The target was a DNA-binding protein from Sulfuracidifex, or possibly one domain of it: MDKIILDTAGFLAGIENAFPRVYTTAEVISEVKDSSSLMNLNMAISSGKVIVFKPKESSVKEALSYASKVKDYSLSKTDISILALALELKPCVVFTDDFSLQNVLKIAEIDYRSVKVNRKINEIREFYYKCESCGKTYSKYIEKCNICGSRVIKTRRNNH

The starting design was a 90-residue minibinder: SGADEREMNALQLRAYDILIAPNPTDAELRELARIARAASDLARRIERSGDDSPRARMLAEAARRQAEFLRRMVREYRRERREREEEERQ

A model of the two together, with the target as the first chain:
Amino acid sequence: MDKIILDTAGFLAGIENAFPRVYTTAEVISEVKDSSSLMNLNMAISSGKVIVFKPKESSVKEALSYASKVKDYSLSKTDISILALALELKPCVVFTDDFSLQNVLKIAEIDYRSVKVNRKINEIREFYYKCESCGKTYSKYIEKCNICGSRVIKTRRNNH
Amino acid sequence: SGADEREMNALQLRAYDILIAPNPTDAELRELARIARAASDLARRIERSGDDSPRARMLAEAARRQAEFLRRMVREYRRERREREEEERQ
Repeated sequence: MDKIILDTAGFLAGIENAFPRVYTTAEVISEVKDSSSLMNLNMAISSGKVIVFKPKESSVKEALSYASKVKDYSLSKTDISILALALELKPCVVFTDDFSLQNVLKIAEIDYRSVKVNRKINEIREFYYKCESCGKTYSKYIEKCNICGSRVIKTRRNNH
Repeated sequence: SGADEREMNALQLRAYDILIAPNPTDAELRELARIARAASDLARRIERSGDDSPRARMLAEAARRQAEFLRRMVREYRRERREREEEERQ
């Protein structure tokens, strides 16, 4: 059975309640600020349902190596901690909506799932709207560009 | 109680393979809905039992939150499927 790893969004969504056991890092725990979520999280930790794990230094170094390959300097300390944990606990599934983390997990060949299932998010990822005259881009369809009044056309993102 | 904890774990194990895989089938979505109802029923039984220990309260809350999460997932997957099917017909 693959180990389940949650980032902060996973705990805010209550995913830990859907699995017998989940793993996370101290960095993730420190980001949970809502008093209701924090109380439930602390109970789950004390019962052993949520395991707070410190990755080995070697796993952290491996995670930093992957982060350098994607050249994504927006990966937070929390993101690196989750990647390091995933490298150590394979096979595993990481639940996260953070695109930077998803990208590095994909390159590291670690399974991940989005926290939310949302058709509109997938649409934004694959397509955007671009003014054919001035090049202004929009996340939602509009009939005319707010800058120049020209037609806005649906454009496919080039990500294969 | 120990029986309630075993029931919660069983509900979680029933949902496990569906939740970690992409693209659940309609039958799998119906199974998630059944699990959500069972988790809600478990929460209510614990609450009605009169056991207000911290452990019982925690288990009832976990069961309620599992039910809420599973119901959201079913709704979101069904919405996504309807939207895809409408686009394919156009």

The binder met the target with helices 1 and 3. Helix 1 lay against a largely nonpolar patch formed by target M1, I4, F19 and P20. Helix 3 ran from target M43 and N40, past N17 and I15, to V117 and R119. All structures and binding effects described here were computed, and none was measured.

## Variant 1: position 69

Substituting F to Y at position 69, in binder helix 3, made predicted affinity much lower. F69 had rested against target I15 and A18, whereas the variant could not be placed reliably. Tyrosine adds only a hydroxyl, which may have been too polar or too bulky for this spot. The starting design remained the current lead.

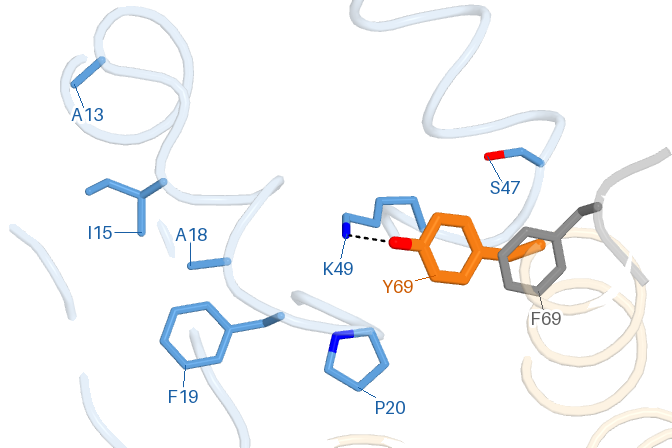
F to Y at position 69, with the old side chain gray, the new one orange and target residues, including I15, A18 and F19, blue. The close-ups each come from a single predicted structure, whose polar contacts are dashed; a bond that most other predictions lack is treated as absent in the text.

## Variant 2: position 16

In helix 1, Y to A at position 16 was predicted to be very harmful. Y16 had covered target M1, I4 and F19 and hydrogen-bonded to the backbone of target D2. Alanine probably could do neither job, and no dependable binding mode emerged.

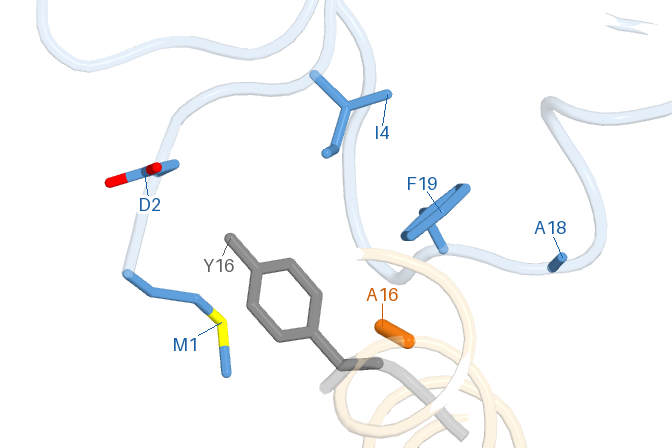
Y to A at position 16, overlaid on the earlier pose beside target M1, D2, I4 and F19.

## Variant 3: positions 76 and 83

Combining E to Q at position 76 with E to P at position 83 lowered predicted affinity sharply. On helix 3, E76 had hydrogen-bonded to the backbone of target V117, and E83 had touched target R119. The variant's placement was uncertain. Proline tends to disrupt helices, but neither substitution was tested alone.

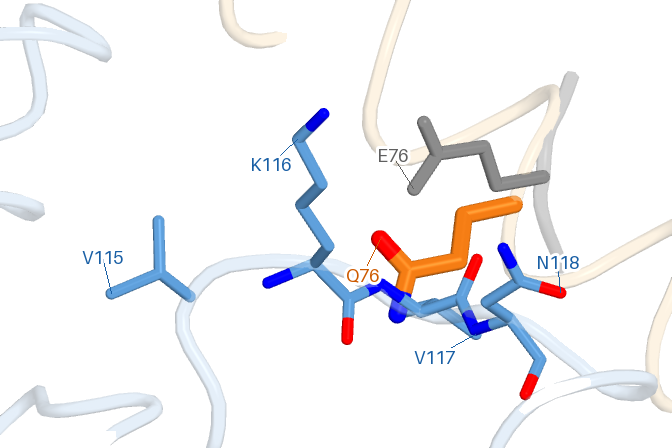
E to Q at position 76, overlaid on the earlier pose near target K116 and V117.

## Variant 4: position 69

Predicted affinity was far lower with F to M at position 69. The model found no convincing arrangement for the complex. Methionine is also nonpolar, so the surface at target I15 and A18 may have needed the flat, rigid shape of a ring as well.

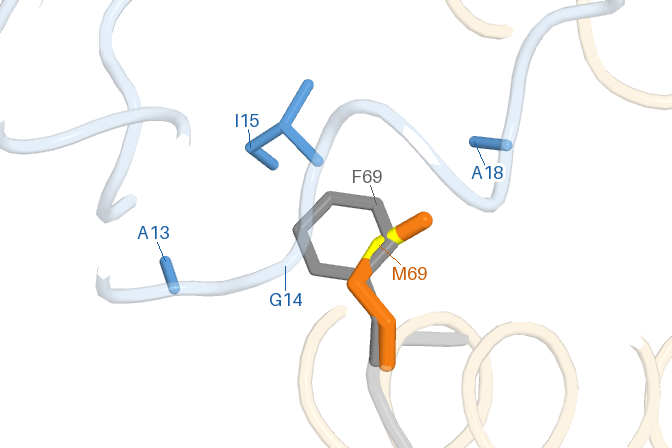
F to M at position 69, with target A13, G14, I15 and A18.

## Variant 5: position 16

The substitution Y to I at position 16 was predicted to be strongly harmful, and it left the binder without a well-defined position. Isoleucine is hydrophobic but short and branched. It probably could not span target M1, I4 and F19, and it had no hydroxyl for target D2.

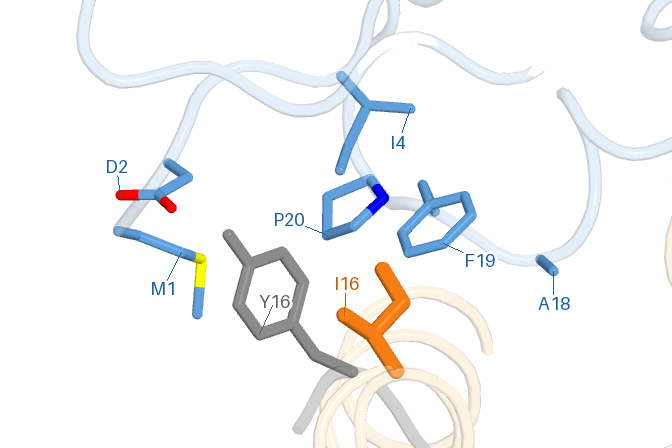
Y to I at position 16, superimposed on the earlier pose with target M1, D2, I4 and F19.

## Variant 6: positions 20 and 61

With I to T at position 20 and E to Y at position 61, predicted affinity was higher. In helix 1, T20 kept the contact with target F19 and the backbone hydrogen bond to target R113, and also reached target V93. In helix 3, E61 had only grazed target N40, while Y61 lay against it and formed a hydrogen bond, a dual role suited to a ring bearing a hydroxyl. Binder Q66 also gained contact with target A18. Either substitution could have supplied the benefit, and both were carried into the current lead.

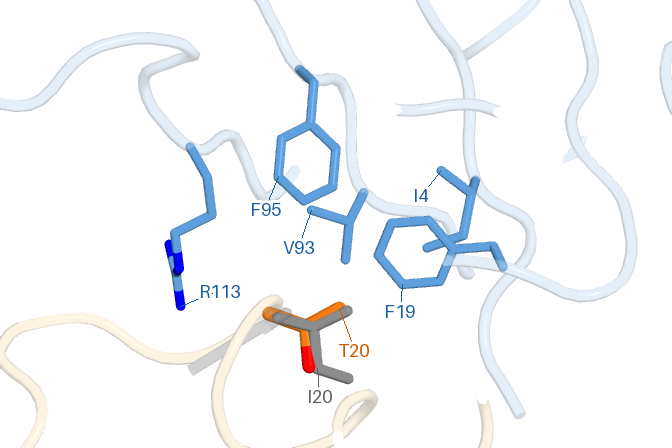
I to T at position 20, among target F19, V93, F95 and R113.

## Variant 7: positions 69 and 83

Pairing F to R at position 69 with E to L at position 83 gave much lower predicted affinity. No trustworthy complex was obtained. Binder E83 had scarcely reached target R119, so placing a charge beside nonpolar target I15 and A18 seemed the likelier cause, though the two effects were not separated.

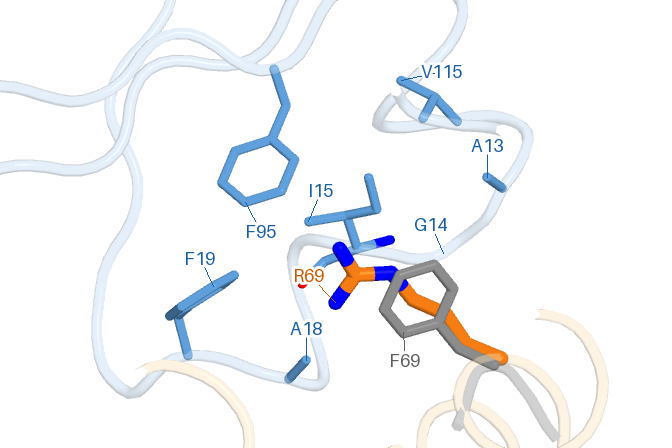
F to R at position 69, overlaid on the earlier pose near target I15, A18 and F19.

## Variant 8: position 87

Near the end of helix 3, E to K at position 87 was predicted to be very harmful. E87 had formed a salt bridge with target R119, while K87 found no lasting partner. The charge reversal plausibly turned attraction into repulsion, and a new hydrogen bond from binder R65 to the backbone of target L12 did not compensate.

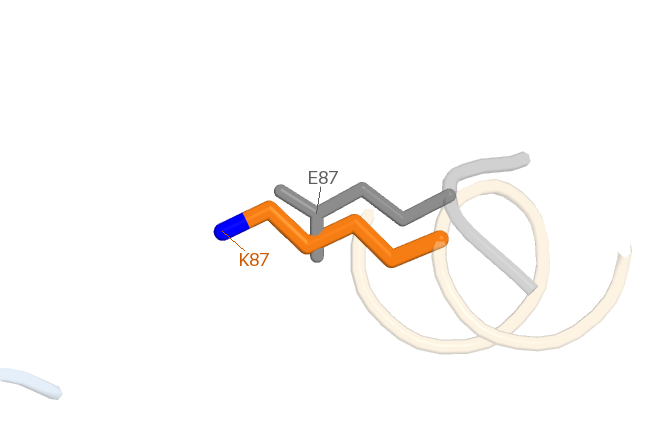
E to K at position 87, with the old binder overlaid on the new pose and no target residue near enough to draw.

## Variant 9: position 16

Changing Y to V at position 16 left predicted affinity far lower. V16 still touched target M1 and F19, but lost target I4 and the hydrogen bond to D2. Contacts from binder L13 to target M1 and binder T20 to target F19 also disappeared, suggesting that tyrosine helped seat the whole helix.

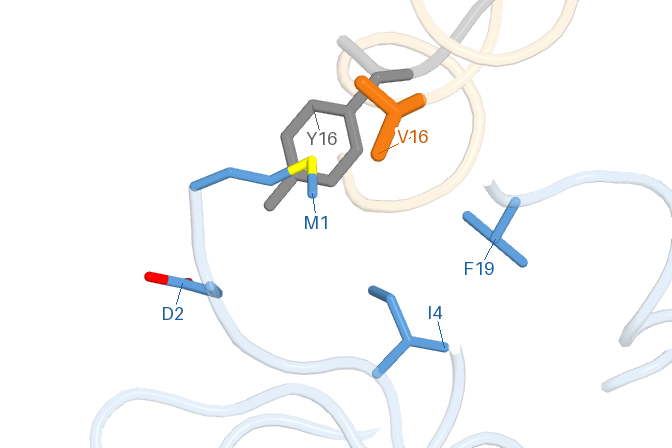
Y to V at position 16, beside target M1, D2, I4 and F19.

## Variant 10: position 61

Predicted affinity was lower after substituting Y to R at position 61. Arginine only brushed target N40 and M43, giving up tyrosine's packing and hydrogen bond with N40. Binder M58 also lost contact with target M43. The ring appeared to suit this surface better than a flexible, charged chain.

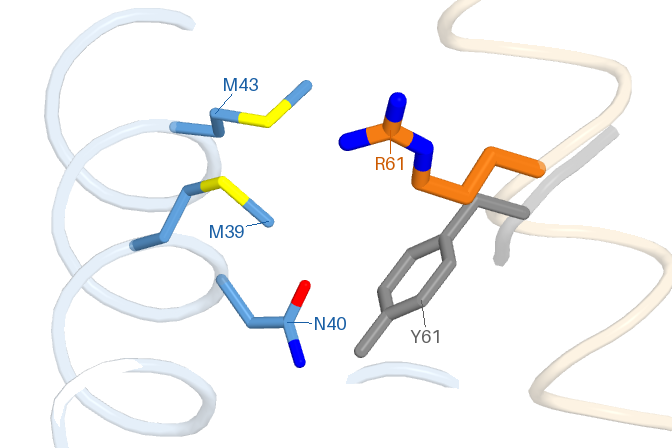
Y to R at position 61, with target M39, N40 and M43.

## Variant 11: position 62

In helix 3, A to S at position 62 was predicted to be helpful. A62 had made only marginal contact with target N17, whereas S62 hydrogen-bonded to it. The hydroxyl probably supplied a polar partner while adding little bulk. This variant became the current lead.

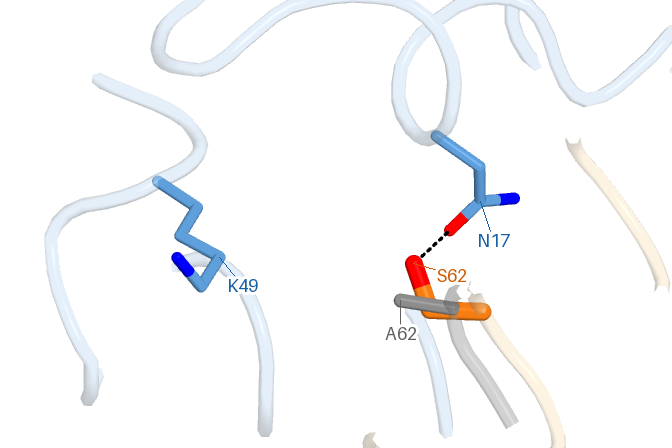
A to S at position 62, near target N17 and K49.

## Variant 12: position 69

The substitution F to A at position 69 greatly lowered predicted affinity. A69 no longer reached target I15 and A18 and merely skimmed A13 and G14. Binder T20 lost target F19, binder Y77 lost target V117, and binder E76 lost its hydrogen bond to V117. Such scattered losses suggested that the ring supported both helices on the target.

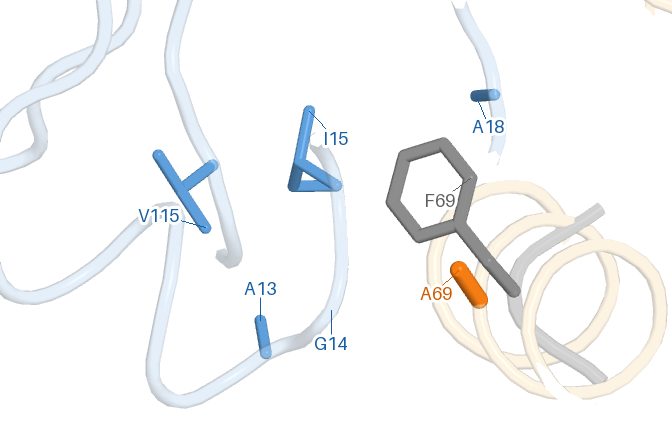
F to A at position 69, with target A13, G14, I15 and A18.

## Variant 13: position 21

In the loop after helix 1, A to G at position 21 was predicted to be highly harmful. The backbone hydrogen bond to target R113 survived, but binder P22 lost contact with that residue, as did binder T20 with target F19. Glycine's flexibility may have loosened the loop, outweighing contacts gained elsewhere.

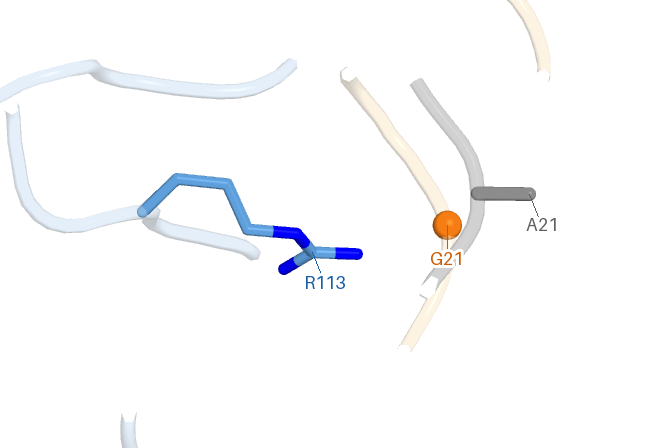
A to G at position 21, next to target R113.

## Variant 14: position 80

Predicted affinity fell steeply with E to Q at position 80, in helix 3. Q80 still touched target V117 but lost the salt bridge to target R119. Binder E87 lost its own bridge to R119, and binder E76 and R79 lost hydrogen bonds to the V117 backbone. Since glutamine is nearly the size of glutamate, the missing charge was the likely cause.

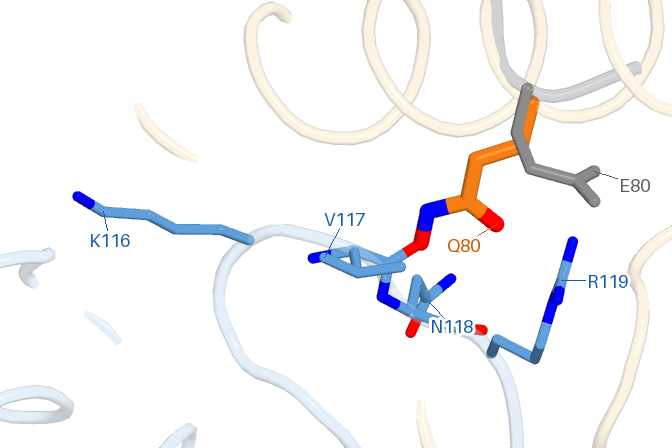
E to Q at position 80, with target K116, V117 and R119.

## Variant 15: position 16

With Y to H at position 16, predicted affinity was much lower. The modelled complex was too uncertain to interpret. Histidine is aromatic, but its smaller, more polar ring was probably a poor match for target M1, I4 and F19.

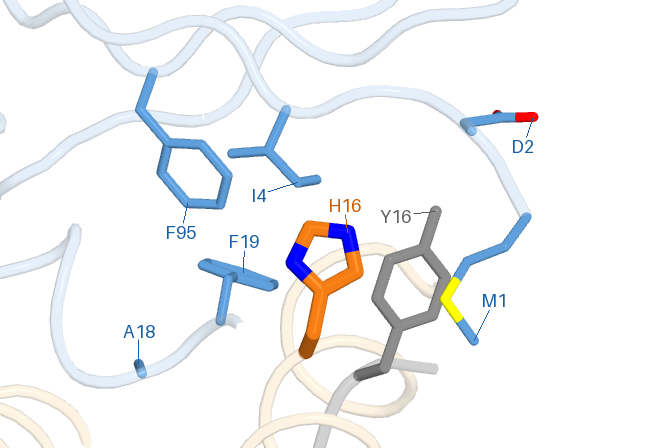
Y to H at position 16, superimposed on the earlier pose by target M1, D2, I4 and F19.

## Variant 16: positions 62 and 66

Together, S to N at position 62 and Q to L at position 66 were predicted to be very harmful. Both helix 3 positions let go of target N17: N62 hydrogen-bonded to target K49 instead, and L66 kept only target A18. Binder Y61 also stopped packing against target N40. Losing N17 may have been costly, but the blame could not be assigned to one substitution.

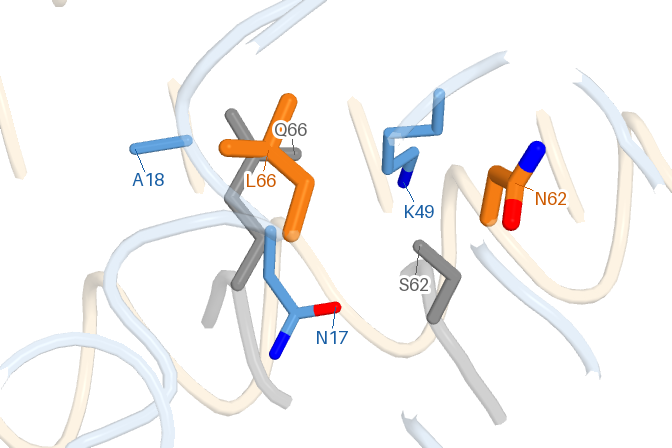
S to N at position 62 and Q to L at position 66, with target N17, A18 and K49.

## Variant 17: position 21

Substituting A to Y at position 21 made predicted affinity far lower. Y21 lost the backbone hydrogen bond to target R113, and binder T20 came away from target F19 and V93. The large ring may have displaced the loop. Given the glycine result, this position seemed to favor a small side chain that still restrained the backbone.

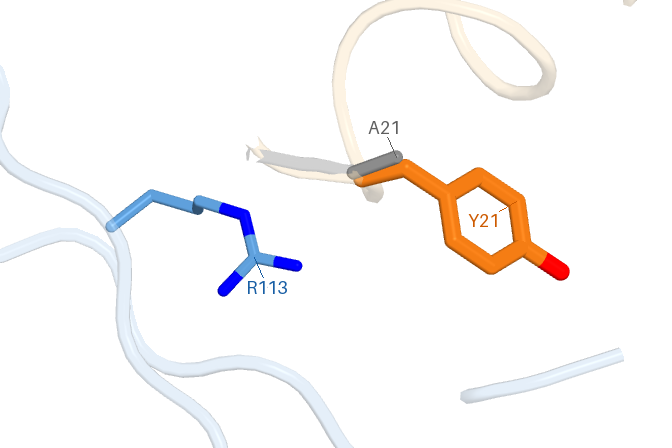
A to Y at position 21, beside target R113.

## Variant 18: position 66

Predicted affinity was higher with Q to M at position 66. Like glutamine, M66 lay against target N17 and A18. Farther along the helix, binder R72 gained target V117 and binder Y77 moved from V117 to target K116, while hydrogen bonds to the V117 backbone were lost and binder R79 approached the like-charged target R119. These mixed changes did not clearly explain the gain, though a less polar, unbranched chain may have been easier to bury. The substitution was kept.

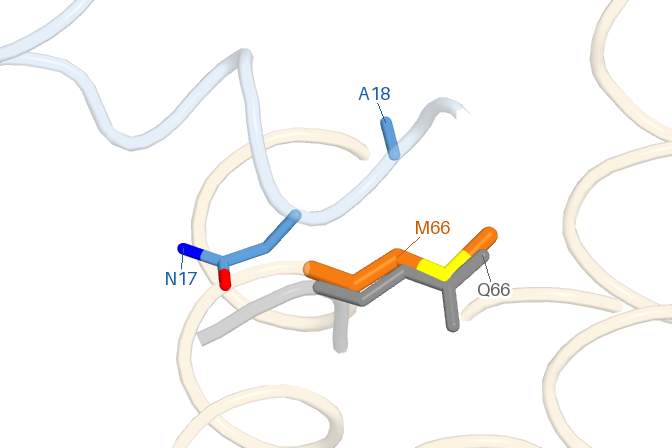
Q to M at position 66, with target N17 and A18.

## The resulting design

Variant 18 was the best overall, with predicted affinity far higher than at the start. It carried I to T at position 20, E to Y at position 61, A to S at position 62 and Q to M at position 66.

Its sequence was: SGADEREMNALQLRAYDILTAPNPTDAELRELARIARAASDLARRIERSGDDSPRARMLAYSARRMAEFLRRMVREYRRERREREEEERQ

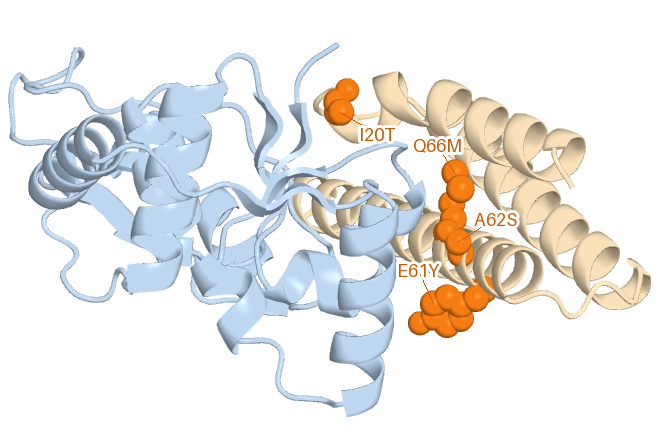
The whole final complex, with the target pale blue, the binder pale orange and side chains that differ from the start as orange spheres.

The predictions favored two aromatic anchors on the binder: tyrosine at 16, covering target M1, I4 and F19 and bonding to the D2 backbone, and phenylalanine at 69, against target I15 and A18. Around target N40 and N17, they favored tyrosine at binder position 61, a small hydrogen-bonding serine at 62 and methionine at 66. Near target R113, alanine was preferred at 21, while threonine at 20 was supported only as part of a pair. The end of helix 3 did best with acidic residues near target K116 and R119, although in the final model binder E80 paired with K116 and binder E87 had no steady contact.

The predictions argued against every replacement tried at the two anchors, even close chemical relatives. They also disfavored glycine or a bulky ring at 21, arginine at 61, paired substitutions that gave up target N17, and removing the negative charge at 80 or reversing it at 87.